# Substitutions in a nanobody against an archaeal Lrp/AsnC family regulator

Target, an Lrp/AsnC family transcriptional regulator from Archaea: MASLETQGTEQAFNKYYKDKIVTAIVGIETDVNRVEAVARSVVGHSYVEDTFIVTGDFDIILKVRFPEFWTLQEFLVDELSKVPGVRSIKTMMVLTTMKDQGKIMME

Starting nanobody: QVQLVESGGGLVQAGGSLRLSCAASGSIFNILLRGWYRQAPGKQRELVAAIDIGDRIKYADSVKGRFTISRDNAKNTVYLQMNSLKPGDTAVYYCNLMQLRNALIPFYWGQGTQVTVSS

Predicted starting complex, target first:
């Protein structure tokens, strides 16, 4: 991960993301009395595969899957950030899925 | 941090052309997406064109065939060539970058450049 912050990492990044579905884990902090309302705003979204209301530093965790980076940007900038009660959004890009929905994905 | 400066906007007659530039400065690395958005008075901001780290390109349907997005990595600049401009293209155009930084996705926006297309 540290090497992805250097000027020389763009080609390595292309290896992970060229021609691949973009998967991300999104952590959301909400206003205290808005957690369920925010979760309900996103559960029906076609790019959101899983939604969890959690304990800890985040209130909601999403697993999301996008065909292109502009759909990720559209979701974060034009949709999620505008949901009333969202205070912050942190997005973690998935490089490799090892197991998903109980299925081991590596061969 | 990343700073974005748009240029190239202005007043143009319908059917004319403009070329927008967006120069990026600062800590430019791991740019996942470079894009142009526009916002007309009373309307929501909309995506016009985007080019991702793998050089996949998206255009809004209303601009396909007329607008071309491109980038010059040596200059940290993204361009929007706008041909066959119509009055409906009148808007403030914003440059945007989506960066991966320390496992976070910060977004950066320029100040916007006005494009006005007169009939």
């Amino acid at each position: 991960m540290a090497s992805l912050e250097t000027q020389g990492t763009e080609q390595a990044f292309n290896k992970y993301y060229k021609d691949k579905i973009v998967t991300a884990i999104v952590g959301i902090e909400t206003d205290v009395n808005r957690v369920e309302a925010v979760a309900r705003s996103v559960v029906g979204h076609s790019y959101v595969e899983d939604t969890f209301i959690v304990t800890g530093d985040f209130d909601i965790i999403l697993k999301v899957r996008f065909p292109e980076f502009w759909t990720l940007q559209e979701f974060l900038v034009d949709e999620l950030s505008k949901v009333p009660g969202v205070r912050s959004i942190k997005t973690m890009m998935v490089l490799t899925t090892m197991k998903d929905q109980g299925k081991i994905m590596m061969e | 941090q990343v700073q974005l400066v748009e240029s190239g906007g202005g007043l143009v007659q319908a059917g004319g052309s403009l070329r927008l530039s967006c120069a990026a400065s600062g800590s430019i690395f791991n740019i996942l997406l470079r894009g142009w958005y526009r916002q007309a008075p009373g309307k929501q901001r909309e995506l016009v064109a985007a080019i991702d780290i793998g050089d996949r390109i998206k255009y809004a349907d209303s601009v396909k065939g007329r607008f071309t997005i491109s980038r010059d990595n040596a200059k940290n600049t993204v361009y929007l060539q706008m041909n066959s401009l119509k009055p409906g293209d009148t808007a403030v155009y914003y440059c945007n970058l989506m960066q991966l930084r320390n496992a976070l996705i910060p977004f950066y926006w320029g100040q916007g450049t006005q494009v006005t297309v007169s009939s």

The site was largely helical, spanning target Glu10 to Tyr17 and Phe69 to Asp78, with a strand at Lys90 to Met93 and loop residues such as Glu5 alongside. All structures here came from a model, and the effects on binding were computed from them rather than measured.

Numbering runs sequentially along each chain, not by an antibody scheme. Substituted residues are always the nanobody's, and the partners they touch are the target's. Each variant was compared with the parent, the best design up to then.

## The CDR loops and target Phe69 and Trp70

The first variant had threonine in place of Leu33, tyrosine in place of Asp52 and isoleucine in place of Arg56. Leu33 had packed on Phe69, Trp70 and Gln73, and Asp52 on Phe69, while Arg56 lay against Trp70 and hydrogen-bonded to the Pro67 backbone. Predicted binding was weaker, with no reliable pose. Threonine offers aromatic rings less nonpolar surface, and isoleucine cannot make that hydrogen bond, so either may have contributed.

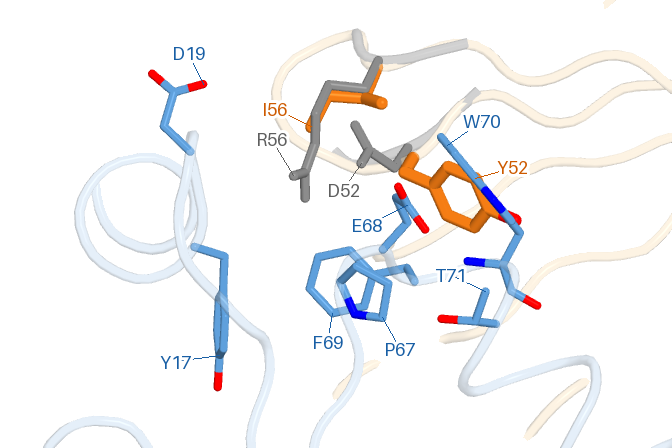
Ile56 and Tyr52 overlaid on the parent's pose near target Pro67, Phe69 and Trp70, with old side chains gray, new ones orange and target residues blue. The close-ups each come from a single predicted structure, whose polar contacts are dashed; only those that persist from model to model count as bonds in the text.

Next came glycine in place of Leu100, which packed on Phe13 and Met93, and arginine in place of Ala103, which grazed Thr91 and Met92. The modelled interface deteriorated, and the nanobody could not be placed confidently. Glycine may have left a hydrophobic patch uncovered, or arginine may have been too bulky.

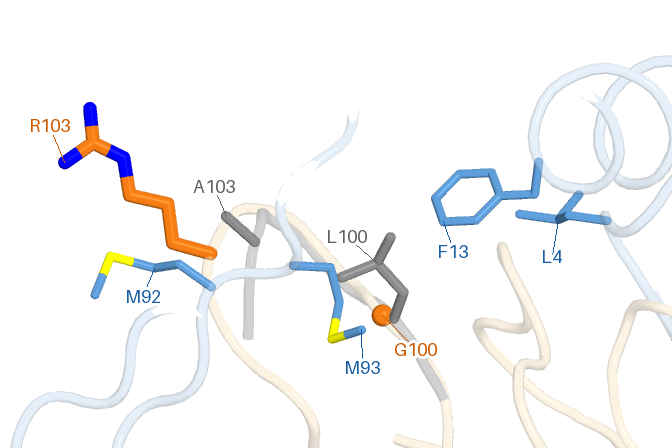
Arg103 and Gly100 with target Phe13, Met92 and Met93.

Serine in place of Phe29, which rested on Glu5, was paired with asparagine in place of Arg56, the partner of Pro67 and Trp70. The result was a predicted loss and an uncertain pose. Both replacements are smaller and might have fallen short of the old partners.

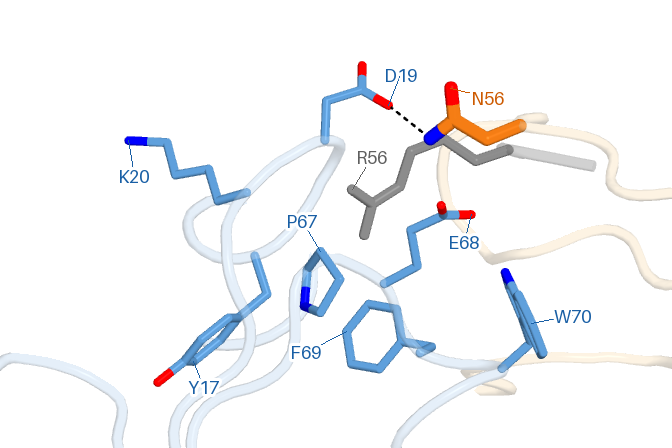
Asparagine in place of Arg56, near target Pro67, Glu68 and Trp70.

Another variant put leucine in place of Phe29, glutamate in place of Gly54 and alanine in place of Asn96. The originals had, respectively, packed on Glu5, brushed Asn14 and hydrogen-bonded to Gln73. Predicted binding was far weaker, and no dependable pose emerged. Alanine cannot supply the bond to Gln73, although that need not have been the only cost.

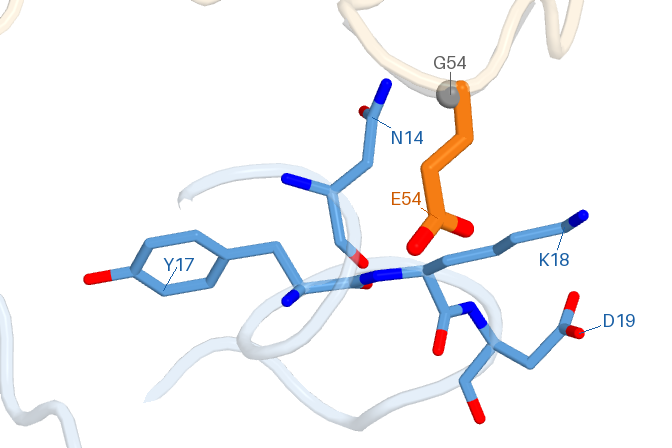
Glutamate in place of Gly54, overlaid on the parent's pose near target Asn14, Tyr17 and Lys18.

Tryptophan in place of Asp52, beside Phe69, came with tyrosine in place of Asn96, the Gln73 partner, and asparagine in place of Phe107, which covered Gln73, Leu76 and Val77. The modelled interface deteriorated, leaving the binding geometry unresolved. Possibly the new rings crowded the helix while asparagine covered its nonpolar residues poorly.

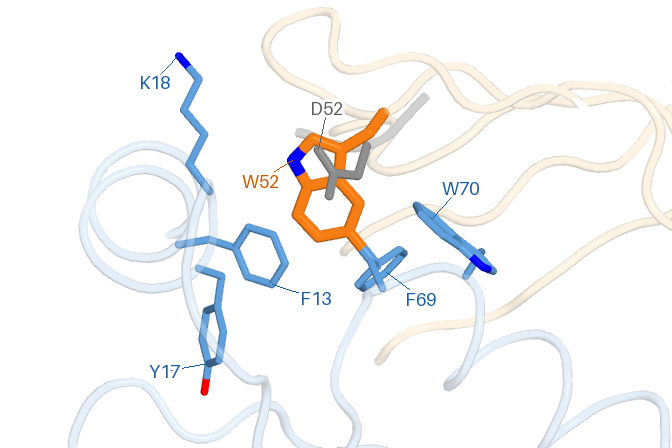
Tryptophan in place of Asp52, with target Phe69 and Trp70.

Serine in place of Phe29 returned, alongside tryptophan in place of Lys58 and valine in place of Met98. Phe29 had touched Glu5, Lys58 had lain on Trp70, and Met98 had reached Phe69 and Gln73. A predicted loss followed, without a trustworthy pose. Short, branched valine may lack methionine's reach, but its effect could not be separated from the others.

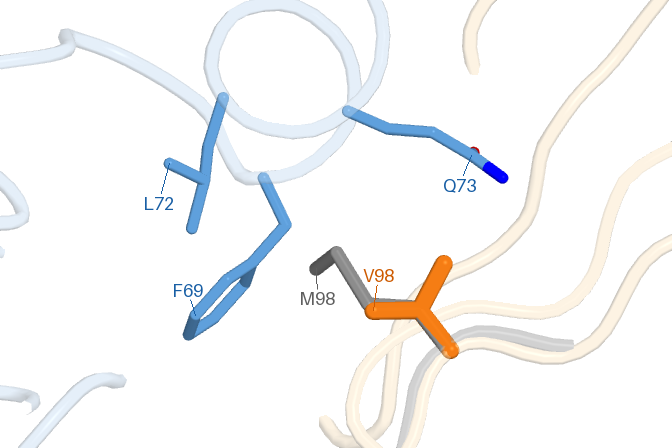
Valine in place of Met98, overlaid on the parent's pose near target Phe69, Leu72 and Gln73.

## The rim of the site, from target Glu5 to Val77

Glycine went in place of both Asn30 and Ala103. Asn30 had only skimmed Glu5, Thr6, Thr9 and Phe13, and Ala103 had lightly touched Thr91 and Met92. The modelled interface improved, and this variant became the parent. Gly30 grazed Phe13, the Gly103 backbone hydrogen-bonded to Glu5, and Asp52 left Phe69, lying against Trp70 in the new parent. Glycine allows backbone angles that other residues resist, so one or both loops may have settled more comfortably.

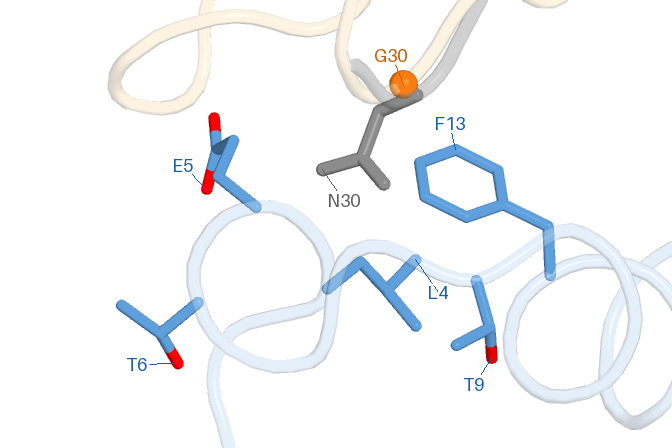
Glycine in place of Asn30, with target Glu5, Thr9 and Phe13.

The following variant carried asparagine in place of Gly54, which brushed Asn14 and Lys18, and tyrosine in place of Lys58, which packed on Trp70. Predicted binding was essentially unchanged, so the parent stayed. Asn54 hydrogen-bonded to the Tyr17 backbone and packed on Lys18, and Tyr58 took over the Trp70 contact. Losses elsewhere may have cancelled the new contacts, since salt bridges from nanobody Arg45 to target Asp78 and nanobody Arg71 to target Glu10 disappeared.

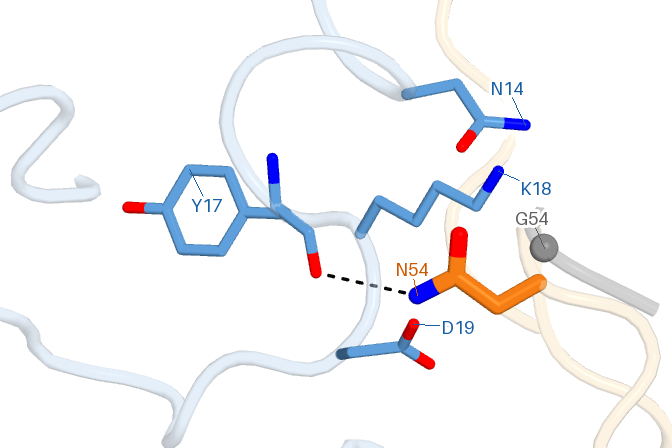
Asparagine in place of Gly54, beside target Tyr17 and Lys18.

Serine in place of Arg101, barely in reach of Glu5, accompanied tryptophan in place of Phe107, which sat on Gln73, Leu76 and Val77. Here predicted binding was weaker. Ser101 still grazed Glu5, and Trp107 kept Leu76 and Val77 but lost Gln73. Nanobody Arg45 also lost its bridge to Asp78. The larger ring may have shifted the fit, though removing a positive charge near Glu5 could also have mattered.

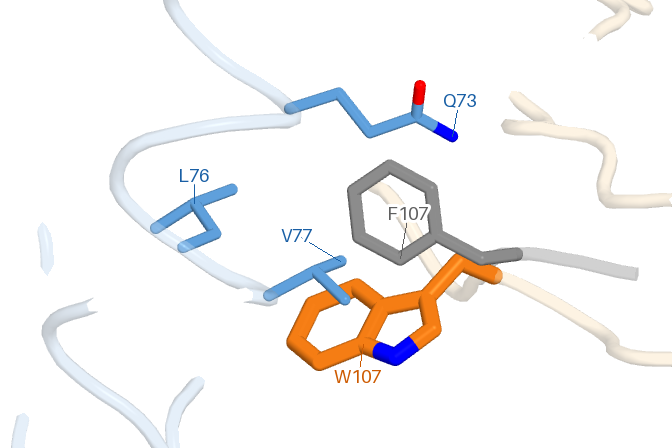
Tryptophan in place of Phe107, with target Gln73, Leu76 and Val77.

## The helices bearing target Phe13 and Gln73

In CDR2, phenylalanine in place of Asp52 and valine in place of Lys58 altered residues lying on Trp70, while lysine in place of Ile53 altered one packed on Glu10 and Phe13. The predicted loss was large, and the pose was uncertain. Lysine might have paired with Glu10, but a charge next to Phe13 could be costly to bury.

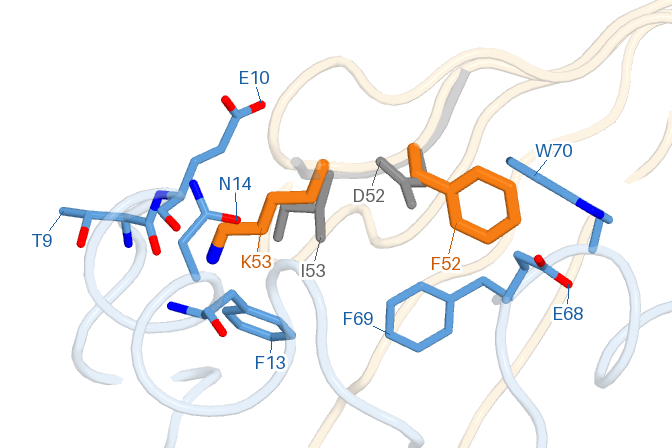
Phe52 and Lys53 overlaid on the parent's pose near target Glu10, Phe13 and Trp70.

A CDR3 variant had histidine in place of Met98, lysine in place of Arg101 and isoleucine in place of Phe107. Met98 had packed on Phe69, Leu72 and Gln73, Arg101 had grazed Glu5, and Phe107 had covered Gln73, Leu76 and Val77. The modelled interface deteriorated sharply, with no convincing placement. Lysine kept the charge, so suspicion fell more on polar histidine and smaller isoleucine against this mostly nonpolar face.

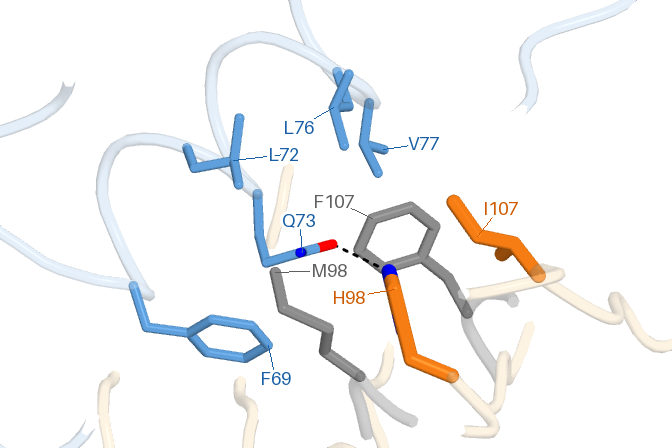
His98 and Ile107 with target Phe69, Gln73, Leu76 and Val77.

Aspartate in place of Ile53 and methionine in place of Leu100 changed residues that both touched Phe13, the former also meeting Glu10 and the latter Met93. Predicted binding was weaker, and the model found no firm pose. Aspartate would bring a negative charge toward Glu10 and give up nonpolar packing, which seemed a likelier cause than the mild change to methionine.

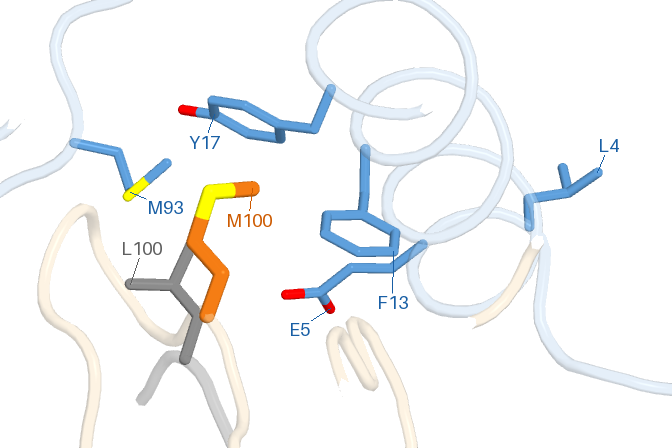
Methionine in place of Leu100, near target Phe13 and Met93.

Methionine in place of Leu32, which packed on Phe13 and Phe69, was combined with histidine in place of Arg34, which formed a salt bridge with Glu10, and glutamate in place of Asp52, next to Trp70. This brought a predicted loss and an unsettled pose. Histidine is shorter than arginine and usually neutral, so the bridge probably could not survive.

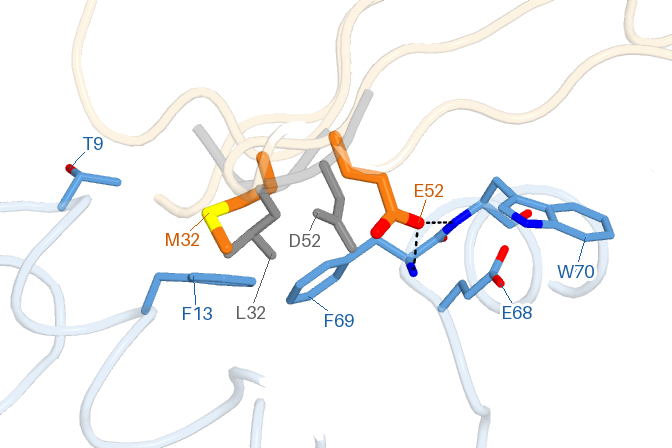
Glu52 and Met32 with target Phe13, Glu68, Phe69 and Trp70.

Leucine went in place of Ile53, on Glu10 and Phe13, and aspartate in place of Arg56, which bonded to the Pro67 backbone. Predicted binding was much weaker, with no credible pose to inspect. Reversing the charge near acidic Glu68 was a plausible cause, although leucine's different branching may also have hurt.

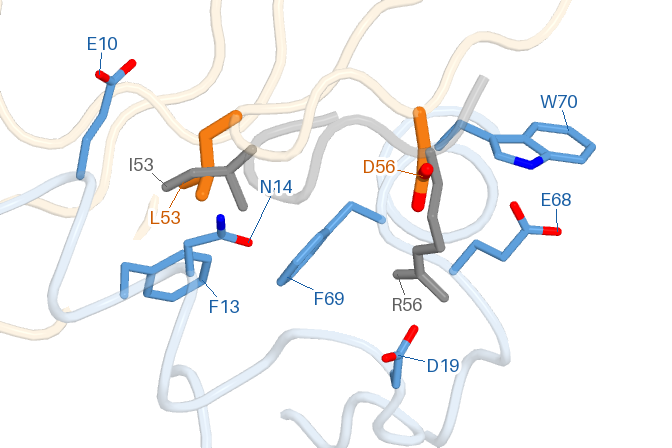
Leu53 and Asp56 with target Glu10, Phe13, Glu68 and Trp70.

## The loops around target Trp70 and Glu74

Asparagine in place of Gly54 and tyrosine in place of Lys58 were tried again, now with glutamine in place of Pro106. Gly54 had skimmed Asn14 and Lys18, Lys58 had packed on Trp70, and Pro106 had no lasting target contact. The predicted gain was large, and all three substitutions passed into the new parent.

Asn54 again bonded to the Tyr17 backbone, and Tyr58 packed on Trp70. In the nanobody framework, Tyr37 gained a hydrogen bond to Glu74, and both it and Leu47 packed on that residue, while Arg56 lost its bond to Pro67. Because the other two substitutions had been neutral together, Gln106 made the difference in this background, despite having no steady contact itself. Removing proline's constraint may have let CDR3 relax and the framework seat better.

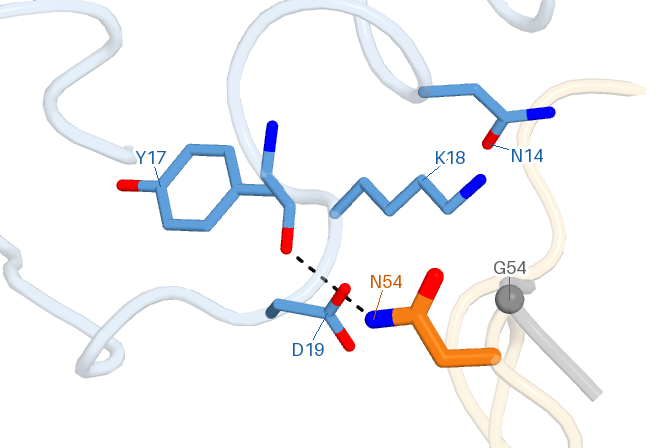
Asparagine in place of Gly54, with target Asn14, Tyr17 and Lys18.

Isoleucine in place of Leu33, which packed on Phe69, Trp70 and Gln73, was joined by aspartate in place of Gly103, now only lightly touching Leu4, Glu5, Thr91 and Met92. The modelled interface deteriorated markedly. Ile33 kept the aromatic contacts but lost Gln73, and Asp103 sat close to the like charge of Glu5. Repulsion and poorer packing could both have contributed.

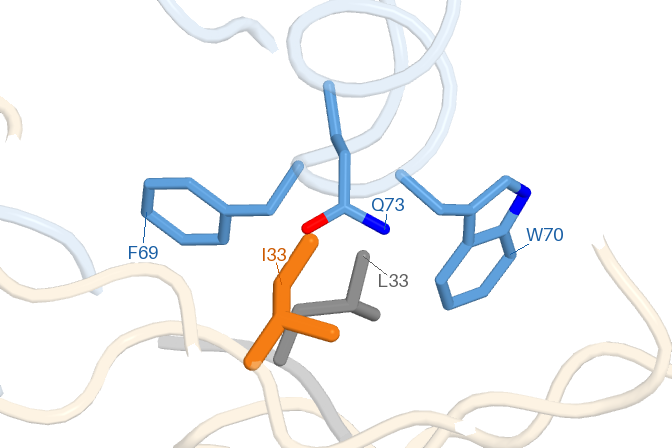
Isoleucine in place of Leu33, against target Phe69, Trp70 and Gln73.

Proline in place of Phe29, on Glu5, came with serine in place of Tyr58, on Trp70. Predicted binding was weaker. Both new residues kept those partners, but nanobody Tyr37 and Leu47 lost their hold on Glu74. Smaller side chains or a stiffer CDR1 may have altered the seating, though the local contacts did not explain it.

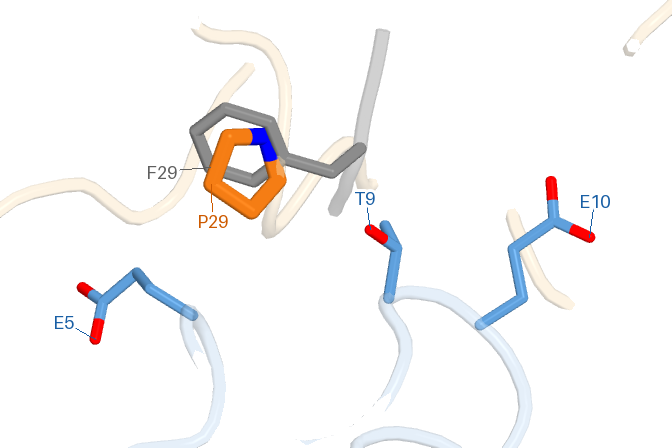
Proline in place of Phe29, near target Glu5, Thr9 and Glu10.

Serine in place of Arg56 was combined with glycine in place of both Leu100 and Asn102. In this parent, Arg56 formed a salt bridge with Glu68 and packed on Trp70, Leu100 packed on Phe13, and Asn102 grazed Leu4 and Glu5. A large predicted loss resulted. Ser56 kept Trp70 but not the bridge, Gly100 scarcely reached Phe13, and Gly102 made no stable contact. Nanobody Leu104 also came away from Lys90. Losing a charge pair and hydrophobic cover together probably accounted for much of the decline.

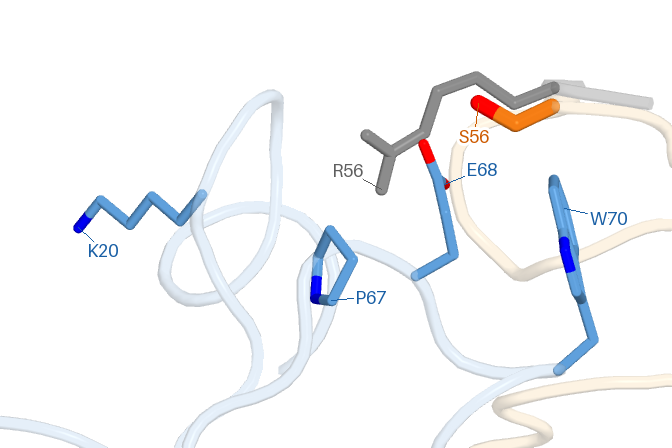
Serine in place of Arg56, near target Glu68 and Trp70.

## What this target wants from a binder

The best design overall carried Gly30, Asn54, Tyr58, Gly103 and Gln106. Its modelled interface was confident and far better than the starting one.

Final nanobody: QVQLVESGGGLVQAGGSLRLSCAASGSIFGILLRGWYRQAPGKQRELVAAIDINDRIYYADSVKGRFTISRDNAKNTVYLQMNSLKPGDTAVYYCNLMQLRNGLIQFYWGQGTQVTVSS

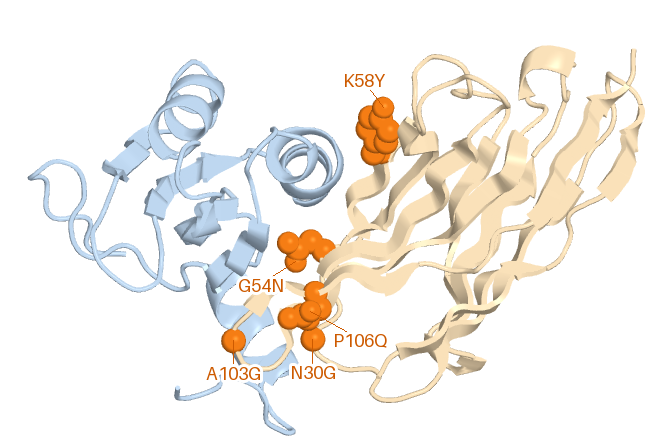
The final complex, with the target pale blue, the nanobody pale orange and side chains that differ from the start as orange spheres.

The predictions favored keeping a nonpolar core: nanobody Leu32, Ile53 and Leu100 on target Phe13, Leu33 on Phe69 and Trp70, Met98 on Gln73, and Phe107 on Leu76 and Val77. Tyr58 added an aromatic partner for Trp70, and Ile105 covered Thr91 and Met93.

Around that core, they favored hydrogen bonds from nanobody Tyr37 and Asn96 to target Gln73, Tyr37 to Glu74, and Asn54 to the Tyr17 backbone, with Arg56 and Arg45 pairing with Glu68 and Asp78. The predicted gains came with changes at loop positions making little contact: glycine at 30 and 103, and glutamine in place of Pro106 alongside Asn54 and Tyr58.

The predictions disfavored variants that placed acidic side chains near target Glu5, Glu10 or Glu68, put aromatic rings at nanobody position 52, or shrank or reshaped the core residues. Since substitutions always came in groups, these position-by-position preferences remained inferences.